The starting design is a 92-residue minibinder that rests three helices and a loop against a mostly loop-built surface of its target, an RsmD-family RNA methyltransferase from Peptoniphilus.

Target sequence: MRIIGGDCRGIKLSAPLGLNTRPTLDRIRESLFNILGQYFNGGTVLDLFAGSGCNGLEFLSRGVDFSYFVDNSSQSYNVITSNIEKCRLKDKSKVLKMDYKKALESFLSETFSYIYMDPPFMKRDYYIDSINLIKENRLLKKDGLLIIEHKTDDTFELPEGFSEIKNKKYGNTSLSIWSFVNESNICG

Starting binder: QSLEEILKEIMKLLEEFEKQTDKFAEKLYAKGKTTDLEDMDLEELEEYLEILEKYGKKVEEKGGGVDEDVDEILKMFEDAIKDVREEIKELQ

Computed backbone of the complex, before any changes:
């Protein structure tokens, strides 16, 4: 896999060993930035369940100011750190080897312009718990985006204060993109 | 055996697989290597292939054809095995 656009375009990234389908990930990532835009004027991103860190690094390459990378795996921590060094993005990055709930509980409110999440396969409770913690702790800035990579057949209840921007299918994998629009107008 | 029990056992197999891949990755790091397949020598590729084949087989035996999620996991093992075998072929 490699960085697709921005200042780090073409830099090859390592992946954790295991079940990785690199061509599918590159195609999904390319399509995401066709939806979001090719370049960003700052902001902060959270790469939750970061794996290789490719999503957070892509945002940084395209002009985001800072990225947090969260993963509980030692292999992922080492791979993310190595990939950050390849991109020369250490000063714009923070890698947290910790449980996702503890990480989400540790962030200040309104820290993130973007949150990308790709929980482990078959872990539906990780999706629900992450969505709830992101909402409850108000981790997104106004108009910030929650990007969820999930199985096409999985559906998630849209939390109060969020609006669905897009749901894009790539076969058995989908991206759901939700905007945080209004916390004070919570109605059933 | 219920589908729920099968899925729990498969999740346990995947956790064991993750632990084995972590141990293998630590051996690579100790040699100053990355986890890229192209950085591995033949013995390392064969060791990784054995891990993939062992757990792919265990998952298939436990729940192959029983559930679409399990069949998707098996496809991921197949693709990973293919990638490693292609790299081995390039060294030979």
């Amino acid at each position: 896999m490699r960085i697709i656009g921005g200042d780090c375009r073409g830099i090859k990234l390592s992946a954790p060993l295991g079940l990785n389908t690199r061509p599918t990930l590159d195609r999904i990532r390319e399509s995401l930035f066709n939806i979001l835009g090719q370049y960003f004027n700052g902001g902060t991103v959270l790469d939750l369940f970061a794996g290789s860190g490719c999503n957070g690094l892509e945002f940084l390459s395209r002009g985001v100011d800072f990225s947090y990378f969260v993963d509980n795996s030692s292999q992922s921590y080492n791979v993310i750190t190595s990939n950050i060094e390849k991109c020369r993005l250490k000063d714009k990055s923070k890698v947290l080897k910790m449980d996702y709930k503890k990480a989400l509980e540790s962030f200040l409110s309104e820290t993130f312009s973007y949150i990308y999440m790709d929980p482990p396969f078959m872990k539906r409770d990780y999706y629900i718990d992450s969505i709830n913690l992101i909402k409850e702790n108000r981790l997104l800035k106004k108009d910030g985006l929650l990007i969820i990579e999930h199985k096409t057949d999985d559906t998630f209840e849209l939390p109060e204060g969020f609006s669905e921007i897009k749901n894009k299918k790539y076969g058995n994998t989908s991206l759901s993109i939700w905007s945080f629009v209004n916390e004070s107008n919570i109605c059933g | 055996q219920s589908l729920e029990e099968i899925l729990k056992e498969i999740m346990k197999l995947l956790e064991e697989f993750e632990k084995q891949t972590d141990k293998f990755a630590e051996k690579l790091y100790a040699k100053g290597k990355t986890t890229d397949l192209e950085d591995m020598d033949l013995e390392e590729l064969e060791e990784y292939l054995e891990i993939l084949e062992k757990y792919g087989k265990k998952v298939e035996e436990k729940g192959g054809g029983v559930d679409e999620d399990v069949d998707e996991i098996l496809k991921m093992f197949e693709d990973a095995i293919k990638d490693v075998r292609e790299e081995i072929k390039e060294l030979q």

Nothing here is measured; every structure and outcome is a prediction.

The target's Leu17 and Leu19 sit among the binder's Phe17, Phe24, Met40, Tyr48, Met76 and Phe77. On one side, binder helix 3 covers the target's Phe121 and Met122. On the other, helix 1 meets the target's Gln75 and Asn78, while the binder's loop makes polar contacts with target Lys12, Ser14 and Ala15. Each trial makes swaps in the best binder so far, which I call the template.

The first trial pairs T21A with Y29K in helix 1. Thr21 grazes the target's Leu17 and Gln75, and Tyr29 rests on its Asn78. My guess from the prediction is that the pair greatly weakens binding. The variant has no reliable placement, so there are no new contacts to read. Losing the aromatic ring may matter, but either swap could be responsible.

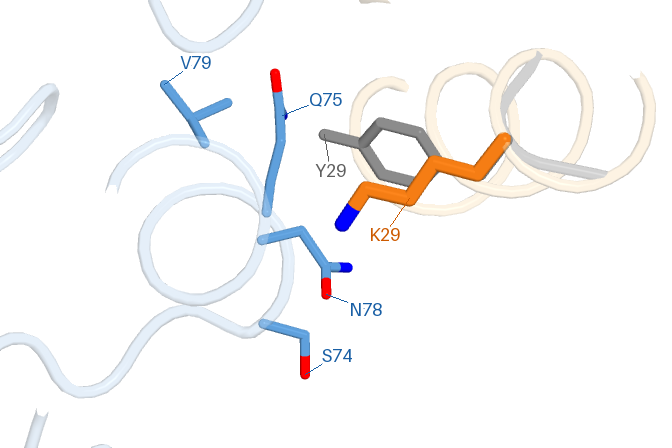
Y29K, laid onto the earlier pose by target Ser74, Gln75, Asn78 and Val79, with the old side chain gray, the new one orange and target residues blue. These views use one predicted model apiece and draw its polar contacts as dashes; the description keeps to bonds found in a majority of the models.

Next come M40Y, at a loop residue lying against target Leu17, and F77W, at a helix 3 residue against target Leu19. The binder bearing both is predicted to stick worse than the template. Trp77 still meets Leu19, but Tyr40 hardly reaches Leu17, and binder Tyr48 loses its hydrogen bond to the backbone of target Gly18. The extra bulk may disturb the fit around this target loop.

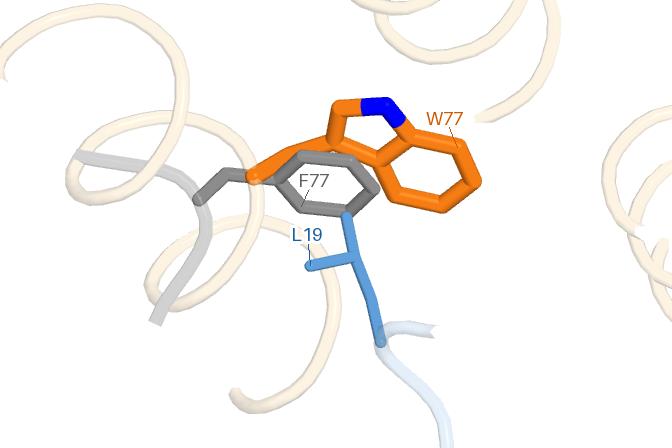
F77W beside target Leu19.

E26D shortens a helix 1 side chain that just brushes target Asn78. What it does, basically, is leave predicted binding as it was. Asp26 makes the same marginal contact, so presumably little is at stake, and the template keeps its glutamate.

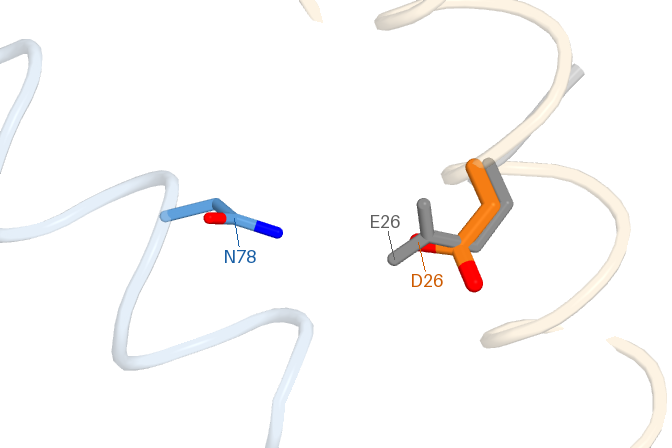
E26D beside target Asn78.

D36S changes a loop aspartate that leans on target Ser14 and hydrogen-bonds to it. My guess from the model is that binding is essentially unchanged. Serine keeps the hydrogen bond, and elsewhere binder Glu15 gains a salt bridge to target Lys123. A small polar group seems sufficient here, though the swap is not carried forward.

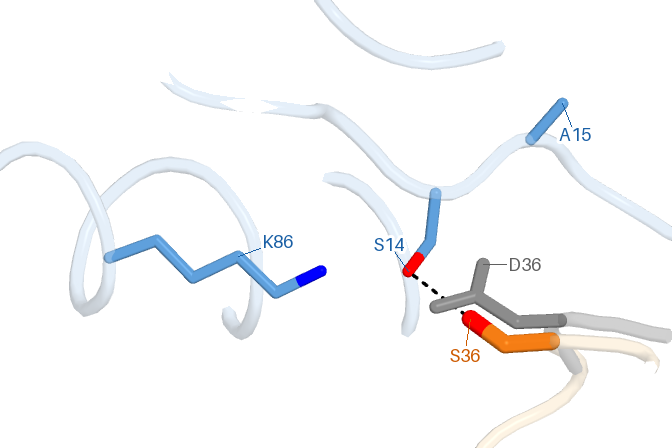
D36S with target Ser14, Ala15 and Lys86.

E68Y replaces a helix 3 glutamate close to another negative charge, target Asp153. The binder bearing it is expected to stick about as well as the template. Tyr68 finds no lasting partner, and the repulsion it removes may be weak, perhaps screened by water. Glu68 stays.

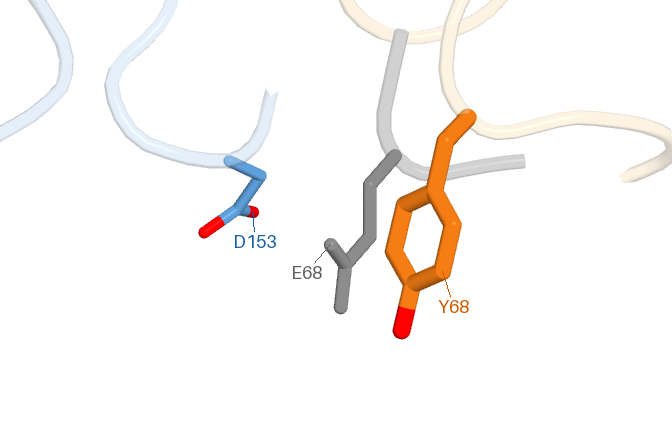
E68Y near target Asp153.

One turn along, E72T changes a glutamate that lies on target Phe121 and forms a salt bridge with target Lys151. What this swap does is boost predicted binding, and the variant becomes the template. Thr72 keeps the contact with Phe121 and gives up the bridge. A compact, uncharged side chain probably suits the aromatic ring better, and Lys151 already has a partner in binder Asp69.

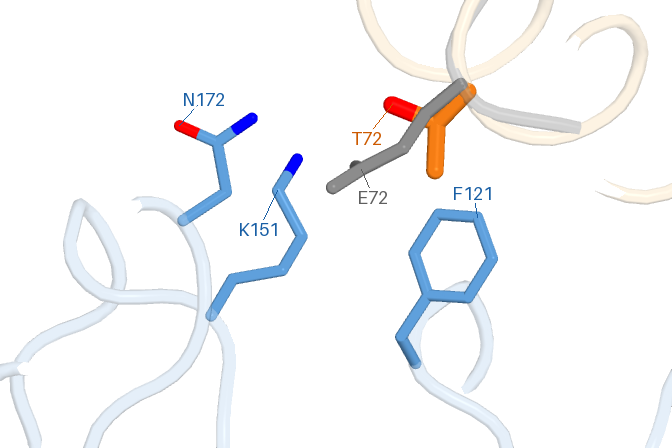
E72T with target Phe121, Lys151 and Asn172.

Back in helix 1, T21Y comes with F24D. Thr21 skims the target's Leu17, Gly18 and Gln75, while Phe24 presses on that same leucine. My reading of the prediction is that the pair weakens binding severely, and no dependable pose emerges. A carboxylate against leucine should be costly, and tyrosine may crowd position 21, but I cannot separate the two effects.

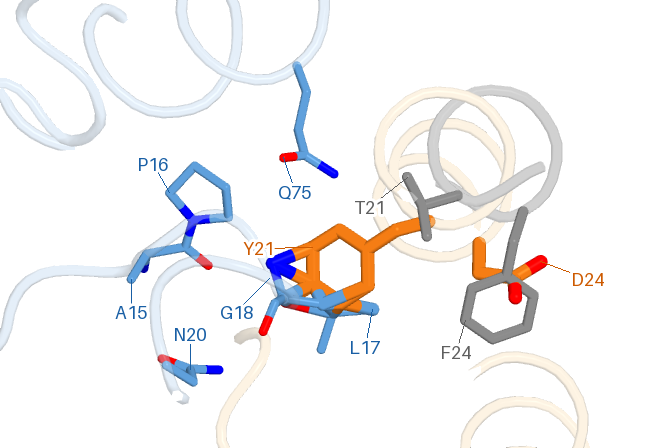
T21Y and F24D with target Ala15, Pro16, Leu17, Gly18, Asn20 and Gln75.

The next trial combines D36H and D79M. Asp36 is the hydrogen-bond partner of target Ser14, whereas Asp79, in helix 3, has no persistent contact. The binder bearing these swaps is predicted to stick far worse than the template. It cannot be placed with any certainty. I suspect the histidine ring fits poorly where aspartate and serine both serve, although an effect of Met79 remains possible.

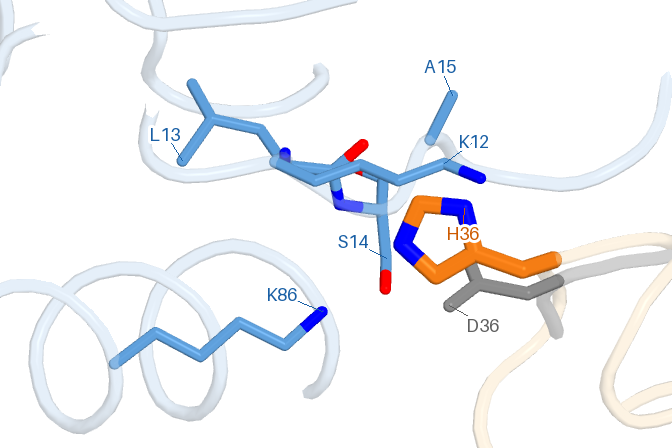
D36H, laid onto the earlier pose, with target Lys12, Leu13, Ser14, Ala15 and Lys86.

T35L is tried with D79V. In the loop, Thr35 touches target Leu17 and hydrogen-bonds to the backbone of target Ala15; Asp79 again has no regular partner. What the pair does, basically, is leave computed binding where it was. Leu35 loses the hydrogen bond but contacts both Leu17 and Gln75 on the target, while Val79 stays unengaged. Added packing may offset the lost bond. Neither swap is kept.

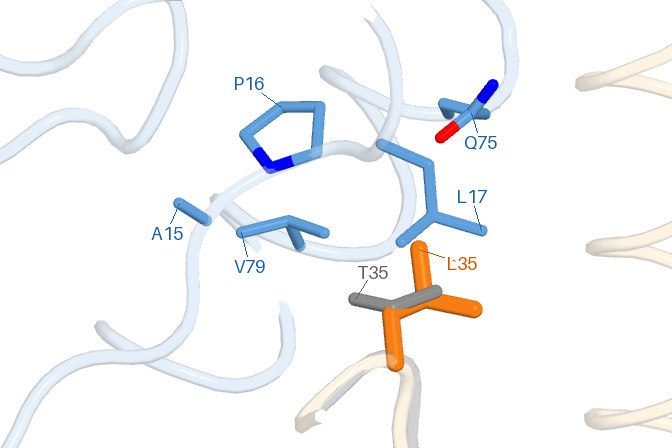
T35L with target Ala15, Pro16, Leu17, Gln75 and Val79.

D22E and F24L both fall in helix 1, where Asp22 hydrogen-bonds to target Gln75 and Phe24 covers target Leu17. My guess, going by the model, is that they strengthen binding, and both enter the template. Glu22 hydrogen-bonds to the target's Ser73 and Gln75 backbone, lying along its Ser74 and Gln75. Leu24 still holds Leu17, though binder Met40 loses contact with it. Glutamate's extra reach is an attractive explanation, but the leucine may contribute too.

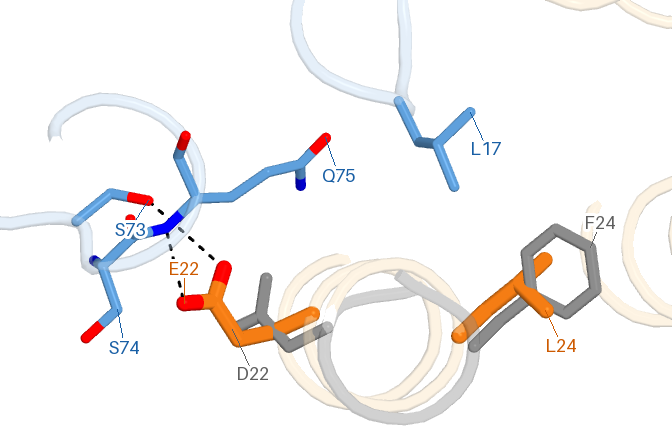
D22E and F24L with target Leu17, Ser73, Ser74 and Gln75.

Y29F removes the hydroxyl from a ring that now lies against target Gln75 and Asn78. The binder bearing it is predicted to stick better than the template, and takes its place. Phe29 touches the same residues, so the contacts do not explain the gain. Possibly the hydroxyl was shedding water without earning a hydrogen bond in return.

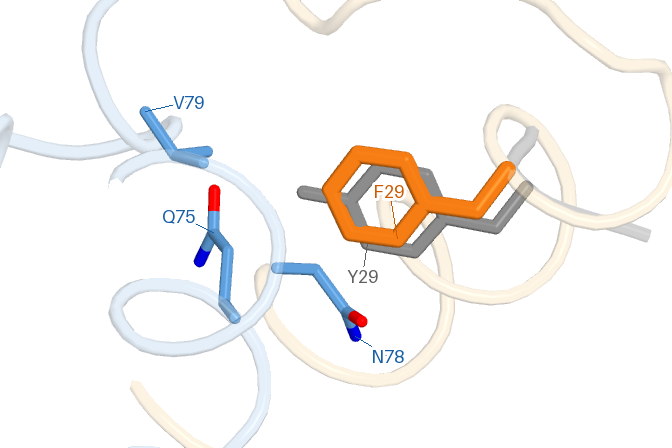
Y29F with target Gln75, Asn78 and Val79.

L24V and Y48V alter two side chains resting on target Leu17; Tyr48, from helix 2, also hydrogen-bonds to the backbone of target Gly18. What they do together is reduce predicted binding. Val24 keeps its contact and binder Met40 returns to Leu17, but Val48 scarcely reaches that leucine and cannot make the hydrogen bond. That points toward position 48 without isolating it.

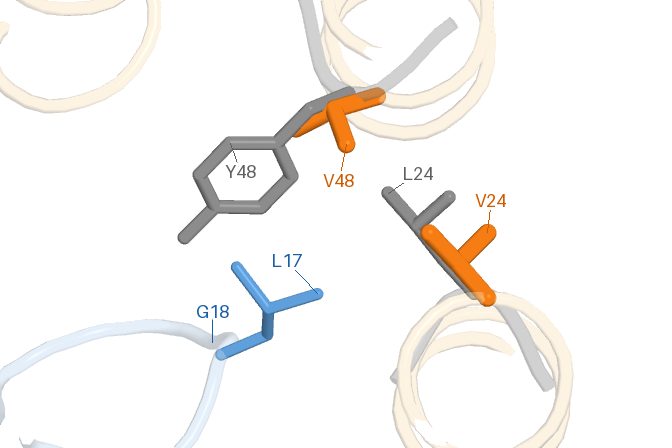
Y48V and L24V with target Leu17 and Gly18.

D83E lengthens a helix 3 acid that has no stable contact with the target. My guess from the calculation is that it leaves binding about the same. Glu83 finds no steady partner either, as one might expect for a position outside the interface, and the template is unchanged.

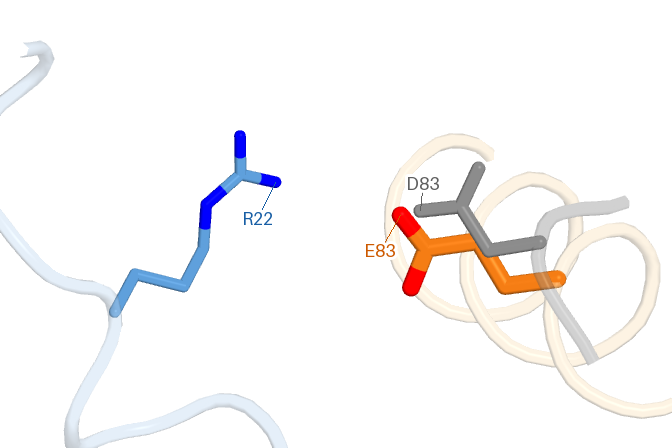
D83E with target Arg22.

F17P is paired with D69A. Binder Phe17 lies over target Gly18 and Leu19, while Asp69 touches target Phe121 and Met122 and forms a salt bridge with target Lys151. The binder bearing both is expected to stick far worse than the template, and no trustworthy arrangement is found. Proline probably distorts helix 1 besides removing a ring, and alanine cannot pair with lysine; either could account for the loss.

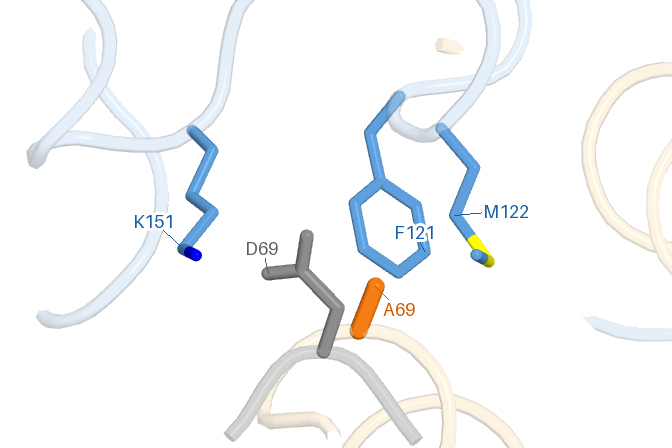
D69A, laid onto the earlier pose, with target Phe121, Met122 and Lys151.

Y48S changes only the tyrosine that covers target Leu17 and bonds to the Gly18 backbone. What it does, basically, is reduce predicted binding, so Tyr48 stays. Ser48 makes no sustained contact with the target. Serine has a hydroxyl too, but like valine it appears too short to span the gap that the tyrosine ring fills.

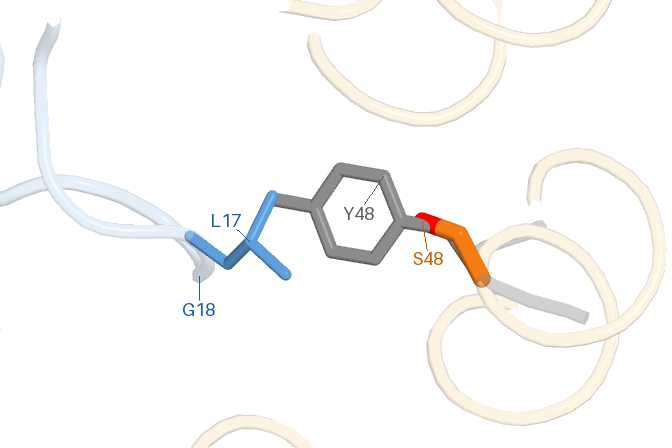
Y48S with target Leu17 and Gly18.

The best design overall carries D22E, F24L, Y29F and E72T. It is predicted to bind far better than the start, with a confidently modelled interface.

Final binder: QSLEEILKEIMKLLEEFEKQTEKLAEKLFAKGKTTDLEDMDLEELEEYLEILEKYGKKVEEKGGGVDEDVDTILKMFEDAIKDVREEIKELQ

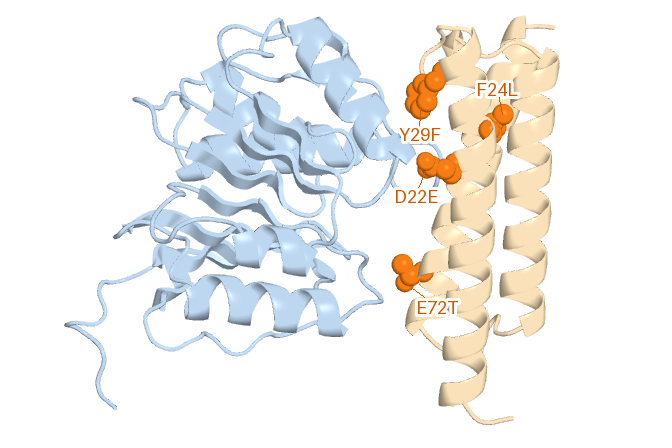
The whole final complex, with the target pale blue, the binder pale orange and the side chains that differ from the start as orange spheres.

The predictions favor a binder that wraps the target's Leu17 and Leu19 in well-fitted hydrophobic side chains: Phe17, Leu24, Met76 and Phe77, with Tyr48 supplying both a ring and a backbone hydrogen bond. Over the target's Phe121 and Met122 sit the binder's Met11, Ile73 and Thr72, the threonine preferred to glutamate, while Asp69 answers target Lys151. At the target's Ser73 to Asn78, they favor phenylalanine at binder position 29 and a long hydrogen-bond acceptor, Glu22, tested only alongside Leu24. In the binder's loop, a small polar residue at 36 suits target Ser14.

Binder positions 26, 68 and 83 seem indifferent to the swaps tried. The predictions argue against shortening Tyr48 and, less certainly because the swaps came in pairs, against charge at 24 or 29, alanine or tyrosine at 21, added bulk at 36, 40 or 77, proline at 17 and loss of the acid at 69.